Designing a minibinder against an Amycolatopsis oxidoreductase

The target, an SDR family NAD(P)-dependent oxidoreductase from Amycolatopsis, or possibly one domain of it: MIRAFAPALGSNGGGAILNVLSNLSWLSYDENNAYAVAKSAEWSLTNGVRLELAGQGTLVSGVVFGPTATETMRTHASDAVMNDPVDIVRTALDGIEAGTTEIIADRFGAEAKAALSGPPRGFVLETVPRG

The starting binder, of 93 residues: SEEEEEEEELFRAFARLRPEKVRLRDGEEVEAAFRPSRREFGGGFVLYMAALEIKSPGGRRRPIIINAFADDEDDEDFFRMFMAAFSDLLKNN

Structure prediction before any mutation:
Amino acid sequence: MIRAFAPALGSNGGGAILNVLSNLSWLSYDENNAYAVAKSAEWSLTNGVRLELAGQGTLVSGVVFGPTATETMRTHASDAVMNDPVDIVRTALDGIEAGTTEIIADRFGAEAKAALSGPPRGFVLETVPRG
Amino acid sequence: SEEEEEEEELFRAFARLRPEKVRLRDGEEVEAAFRPSRREFGGGFVLYMAALEIKSPGGRRRPIIINAFADDEDDEDFFRMFMAAFSDLLKNN
């Protein structure tokens, strides 16, 4: 139940902003570079907006997740394991209630984030298996 | 460019989505509305965004703004599913 969520956000004057991001903020495939660049920029924008709004007490969070069962995804990847959108929304709202600024909502997001501290991954041809 | 034209078309599609009123379990009515926006950065870089704003007209709840970026057709579908899931969570737990 997210009824407790609303009062917690009301403790500040500014409410909450939740940005919908992607594990591709931190990982690239060949043939998907424009999307990954956009999601990386959106992650950086989320961090910058967090600084801009800190003075007014607005929580600025990003939710990061991988493949999710949207209508479009179901028609393209019928056999793939995908997140249930309800689970992602629940995880995101729980994170906002907890004051979490970076909500990593699935294993794909967690793996992509962890990889940032290692060698670069997801660059063209030699580093990302097709699949 | 083709990419800029596609992003602008998606941005307009988000802007055409109608506001939705959602009744919470305690009877309070909140309003969910898409709010398109366009943000420019130095060097001529432009980012199109669509926000889903959830607010209480009575002022009992602080607003929640959920942003998706209008650079993917899947983002529009996801926003619709996000709203449906959000409404279900508010009504059922």

The binder's fifth strand pairs through backbone hydrogen bonds with the target strand running from A16 to V20. Its second helix lies against target F65, T68, T70 and the helix bearing P85, V86 and V89. Between these elements, the binder passes target Y35, K39 and E42. All structures and effects on binding here are computed predictions, not measurements.

Round 1. Binder I65 pairs with target A16 and L18, F69 rests on target N19, E42 and L45, and F82 on target V20 and V89. What follows from I to T at position 65, F to P at position 69 and F to R at position 82?

Result: The variant scores below the start, with no reliable placement on the target. Proline removes a backbone hydrogen-bond donor and arginine brings charge to a nonpolar patch, so either could be responsible.

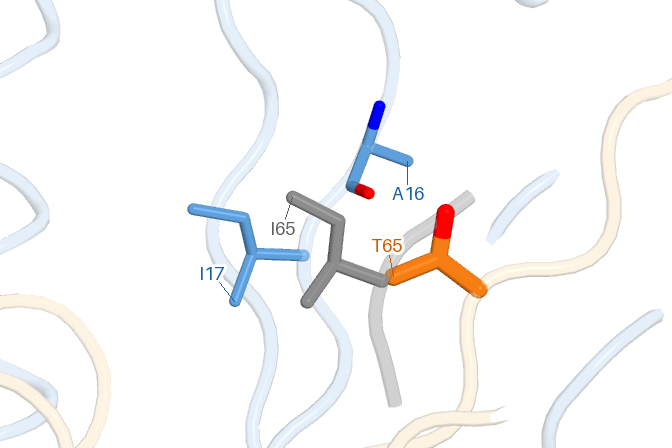
I to T at position 65, overlaid on the earlier pose near target A16 and I17, with the old side chain gray, the new one orange and target residues blue. Dashes in these pictures mark polar contacts in a single prediction; the description keeps to bonds found in a majority of the models.

Round 2. Binder A68 and A70, in the pairing strand, make no lasting target contact. How do A to S at position 68 and A to S at position 70 fare?

Result: Predicted affinity is far higher, and this becomes the running best. The binder shifts, its S68 hydrogen-bonds to target K39, and its S70 grazes target Y35 and A38. The backbone of binder F69 also bonds to target K39. Small hydroxyl groups probably suit this partly polar spot, though the serines' effects are not separated.

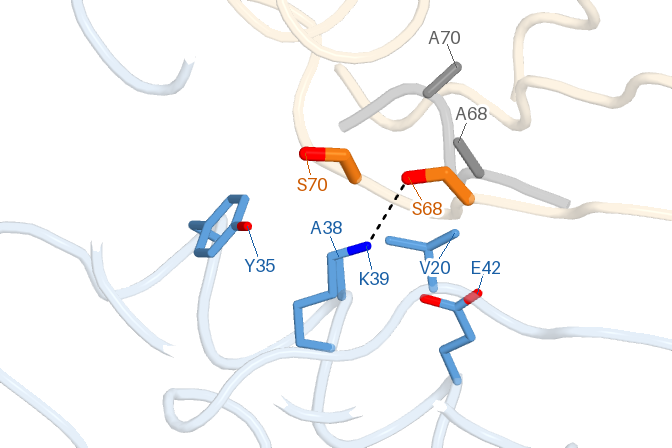
A to S at positions 68 and 70, with target Y35, A38 and K39.

Round 3. Binder D71 lies against target A34 and Y35, while F78 now only brushes target T68. What about D to P at position 71 with F to L at position 78?

Result: The pair is predicted to be beneficial and is carried forward. Proline keeps the aspartate's contacts, leucine settles against target F65, T68 and T70, and binder D75 gains a hydrogen bond to target Y35. Leucine may fit better, and proline may steady the strand's end.

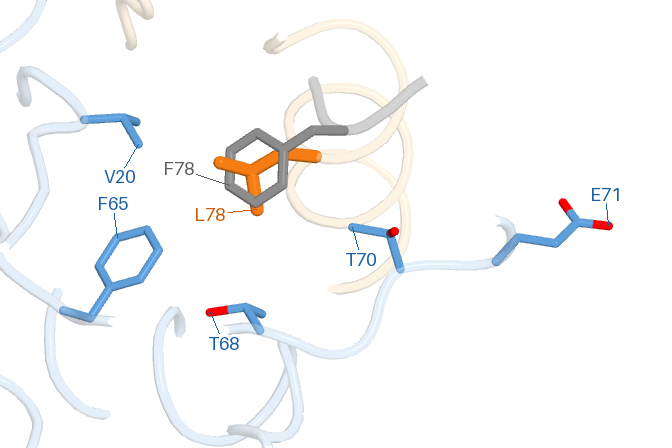
F to L at position 78, with target F65, T68 and T70.

Round 4. Binder S68 touches target V20 and bonds to K39, and binder M81 rests on target T70 and P85. Where do S to Y at position 68 and M to L at position 81 rank?

Result: They rank lower than the running best. Leucine keeps methionine's partners, but tyrosine loses the bond to target K39 and the binder shifts. The ring may be too large here.

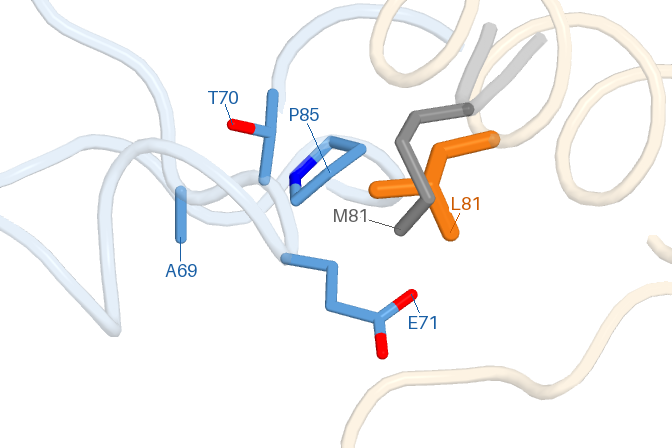
M to L at position 81, with target T70 and P85.

Round 5. Binder R39 has no lasting contact, D74 touches target Y35, and A85 meets target V86 and V89. What comes of R to E at position 39, D to P at position 74 and A to E at position 85?

Result: The set is predicted to be deleterious. Binder E39 just reaches target A4, P74 loses target Y35, and E85 sets a charge against the valines. Either of the last two could explain the drop.

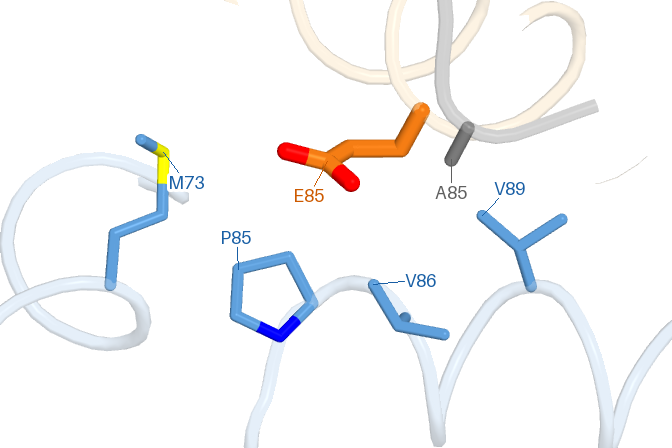
A to E at position 85, with target V86 and V89.

Round 6. The side chain of binder I65 meets target L9 and I17, and S70 touches target Y35. How do I to V at position 65 and S to Q at position 70 compare?

Result: The variant scores below the running best. Valine keeps the backbone pairing but loses the side-chain packing, while glutamine reaches target Y35 and A38 in a shifted pose. One residue may be too short, or the other too long.

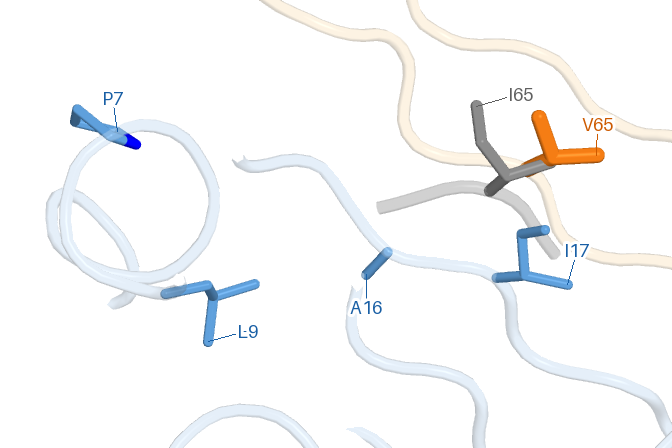
I to V at position 65, with target L9, A16 and I17.

Round 7. Binder P63 contacts target L9 and A16, S70 target Y35, and L89 target V89 and R90. What happens with P to T at position 63, S to F at position 70 and L to E at position 89?

Result: Predicted affinity is far lower. Yet threonine keeps proline's contacts, phenylalanine covers target A34, Y35 and A38, and glutamate forms a salt bridge with target R90. These contacts do not explain the fall.

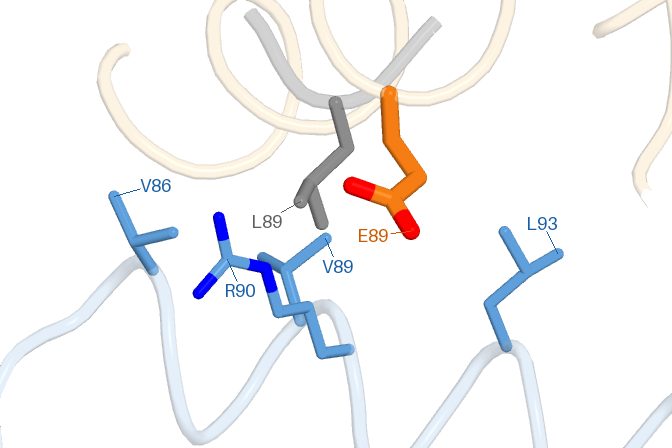
L to E at position 89, with target V89, R90 and L93.

Round 8. Binder F69 lies on target A38 and E42, L78 on target F65, T68 and T70, and L89 on target V89 and R90. What is the effect of F to L at position 69, L to F at position 78 and L to E at position 89?

Result: The combination ranks lower. Binder L69 keeps the old contacts and E89 pairs with target R90. Binder F78 trades target T70 for V20, and binder S70 and D74 leave target Y35, suggesting that the larger ring disturbs the fit.

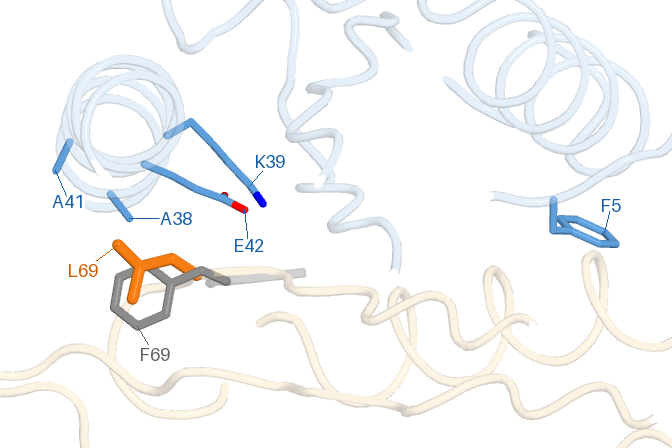
F to L at position 69, with target A38, K39 and E42.

Round 9. Binder R25 forms a salt bridge with target D94, F41 touches target M1, and D77 contacts target T70 and T72. How do R to H at position 25, F to M at position 41 and D to Q at position 77 score?

Result: They are predicted to be neutral, and the running best stands. The salt bridge disappears, methionine keeps target M1, and glutamine bonds to target T70, E71 and T72. Gains and losses may cancel, or both may be small.

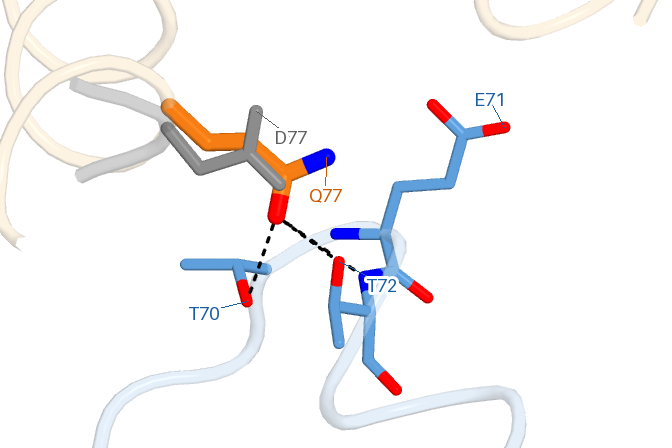
D to Q at position 77, with target T70, E71 and T72.

Round 10. Binder I65 meets target L9 and I17, N67 hydrogen-bonds to target N19, and L78 sits against target F65, T68 and T70. What follows from I to V at position 65, N to G at position 67 and L to F at position 78?

Result: This scores far below the running best. Backbone pairing survives, but the three positions lose target I17, N19 and T68 respectively, and the shifted binder gives up several contacts with target Y35. Glycine's flexibility may also loosen the strand.

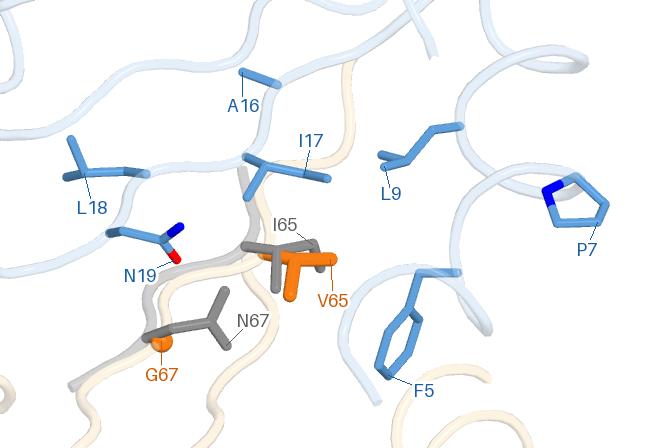
I to V at position 65 and N to G at position 67, with target L9, I17 and N19.

Round 11. Binder A85 touches target V86 and V89, and L89 target V89 and R90. What about A to L at position 85 with L to E at position 89?

Result: Predicted affinity is about unchanged, and neither is kept. The pose shifts, leucine touches target V89, and glutamate pairs with target R90 but approaches the like-charged D94, which may offset the gain. This glutamate alone probably does not explain rounds 7 and 8.

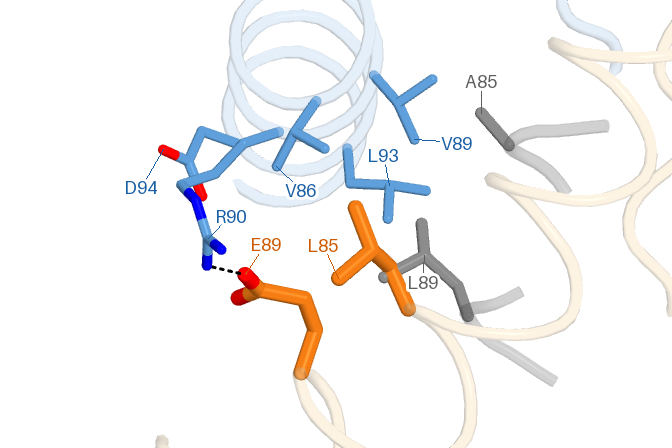
A to L at position 85 and L to E at position 89, with the old binder overlaid on the new pose near target V89, R90 and D94.

Round 12. Binder L47 has no lasting contact, F82 nestles among target V20, F65, I88 and V89, and L89 meets target V89 and R90. Where do L to I at position 47, F to N at position 82 and L to R at position 89 rank?

Result: They rank far lower. The binder moves, and none of the new residues holds a target contact. Removing the ring from its hydrophobic pocket is the likeliest cause, though target R90 may also repel the arginine.

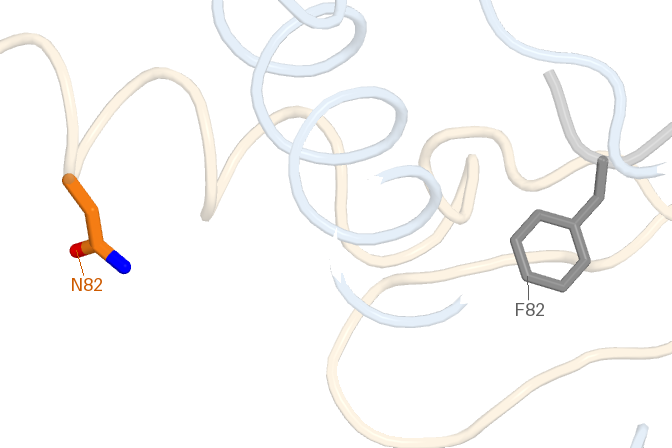
F to N at position 82, with the old binder overlaid on the new pose and no target residue near enough to draw.

Round 13. Binder R61 has no lasting contact, and F69 lies on target A38 and E42. What comes of R to P at position 61 and F to L at position 69?

Result: The variant scores level with the running best and is set aside. Proline stays off the target, while leucine preserves the packing and the backbone bonds to target K39 and E42. An aromatic ring seems unnecessary here.

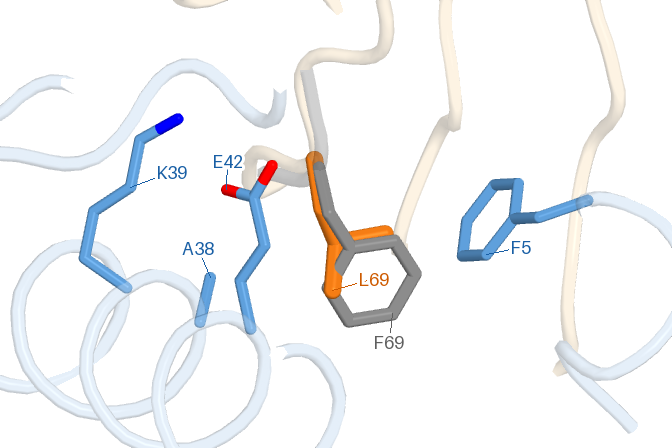
F to L at position 69, with target A38, K39 and E42.

Round 14. Binder R25 pairs with target D94, and L89 touches target V89 and R90. How do R to D at position 25 and L to I at position 89 fare?

Result: They are predicted to be neutral and are not kept. Isoleucine retains leucine's partners and adds target V86. Aspartate puts like charge near target D94 without evident cost, suggesting that the original salt bridge contributes little.

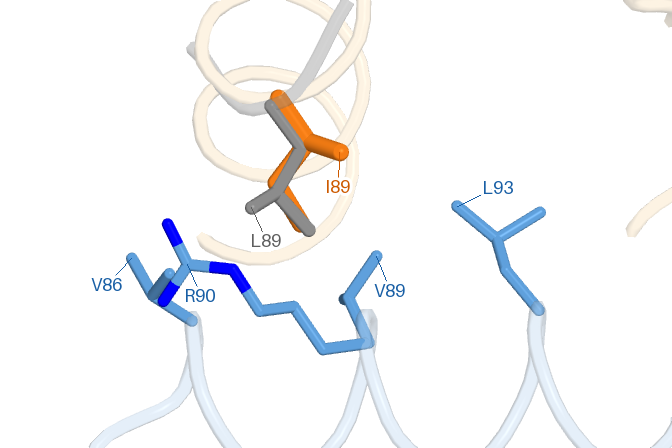
L to I at position 89, with target V86, V89 and R90.

Round 15. Binder S70 touches target Y35, L78 target F65, T68 and T70, and L89 target V89 and R90. What happens with S to A at position 70, L to F at position 78 and L to F at position 89?

Result: Predicted affinity is lower. The pose shifts, and alanine only skims target Y35 and A38. Binder F78 moves toward target L18, V20 and I88, and F89 toward target L93 and E97. The two rings may push the helix out of place.

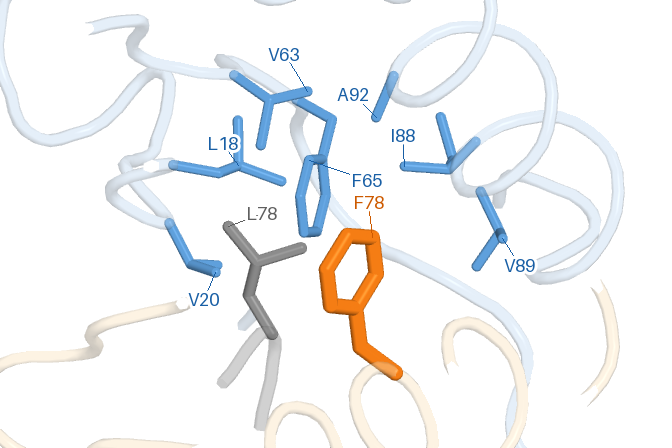
L to F at position 78, with the old binder overlaid on the new pose near target L18, V20, F65 and I88.

Round 16. Binder R25 pairs with target D94, while I64 only grazes target A16, L93 and I96. What is the effect of R to F at position 25 and I to L at position 64?

Result: The pair ranks alongside the running best, which stays. Leucine sits more firmly on target A16 and I96, but the salt bridge goes, as does the bond from binder S68 to target K39. These may be small, offsetting effects.

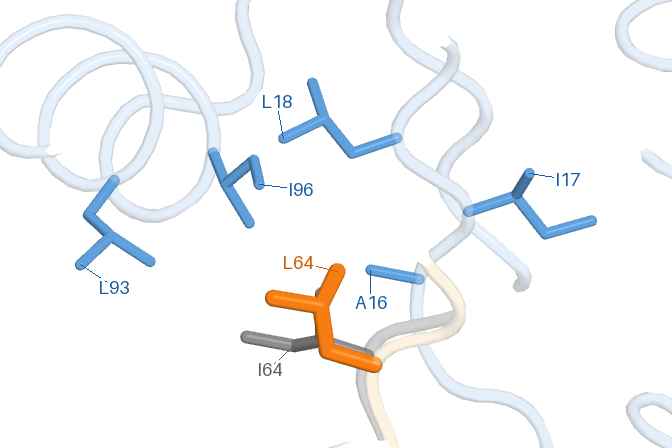
I to L at position 64, with target A16, L93 and I96.

Round 17. Binder E4 and N93 have no lasting contact, and I64 lightly touches target A16, L93 and I96. How do E to R at position 4, I to L at position 64 and N to R at position 93 score?

Result: They score above the running best, and all are carried forward. In a shifted pose, binder R93 lies on target L93 and forms salt bridges with D94 and E97. Binder R4 makes no contact and L64 packs as in round 16, so matching this acidic patch is the likeliest source of the gain.

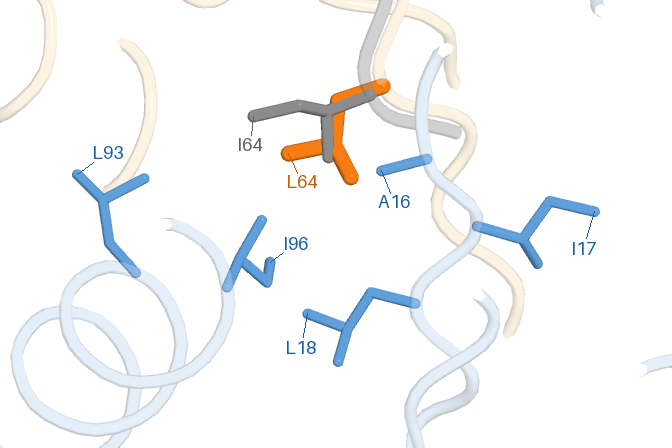
I to L at position 64, with target A16, L93 and I96.

Round 18. Binder E6 and E29 hold no target contact, while N67 bonds to target N19 and pairs with L18 and V20. What follows from E to Y at position 6, E to V at position 29 and N to G at position 67?

Result: The set is predicted to be deleterious. Tyrosine and valine make no contact, and binder F14 leaves target F5. As in round 10, glycine keeps the pairing but loses target N19, which suggests that the asparagine side chain matters.

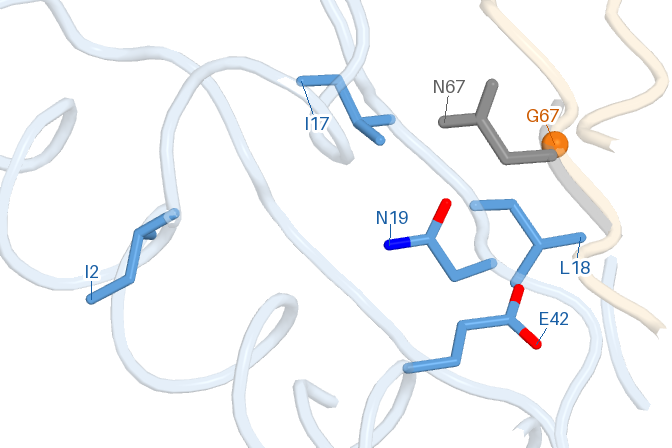
N to G at position 67, with target L18 and N19.

Round 19. Binder F69 rests on target A38 and E42, and M81 on target T70 and P85. What comes of F to K at position 69 and M to I at position 81?

Result: The variant ranks far lower, and no dependable pose emerges. Lysine may be repelled by target K39, or the beta-branched isoleucine may sit poorly in the helix.

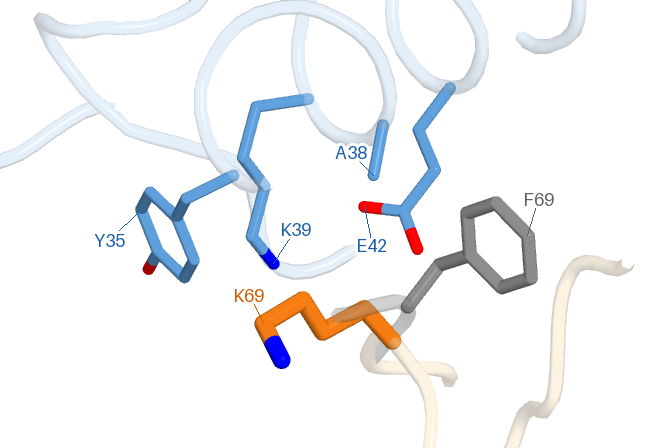
F to K at position 69, with target A38, K39 and E42.

The best design is that of round 17, which also carries the mutations of rounds 2 and 3. It ranks far higher than the start and has a confidently predicted interface.

Its sequence: SEEREEEEELFRAFARLRPEKVRLRDGEEVEAAFRPSRREFGGGFVLYMAALEIKSPGGRRRPLIINSFSPDEDDEDLFRMFMAAFSDLLKNR

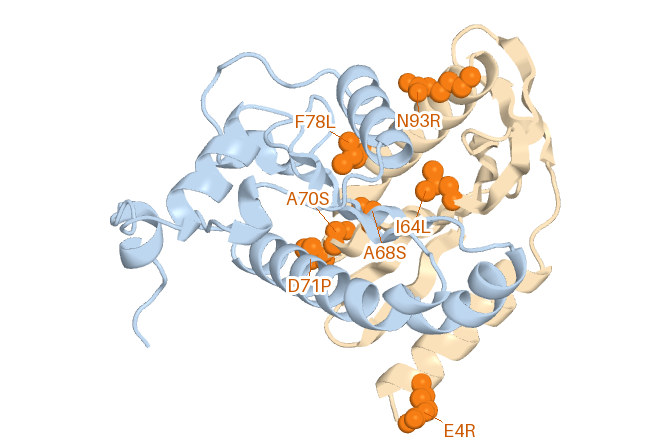
The final complex, with the target pale blue, the binder pale orange and side chains that differ from the start as orange spheres.

Against this target, the predictions favor a strand paired with target A16, L18 and V20. On that binder strand they favor isoleucine at 65, asparagine at 67, small serines at 68 and 70, a hydrophobic phenylalanine or leucine at 69, and proline at 71. On the binder helix they favor leucine at 78, methionine at 81, phenylalanine at 82 to fill the nonpolar pocket, and an arginine just beyond, at 93, facing target D94 and E97. Binder positions 25 and 89 appear more tolerant.

Since mutations always come in groups, these assignments are inferences. The predictions argue against a smaller residue at binder position 65, glycine at 67, bulk at 68 or 70, proline or lysine at 69, a return to phenylalanine at 78, and polar or charged residues at 82.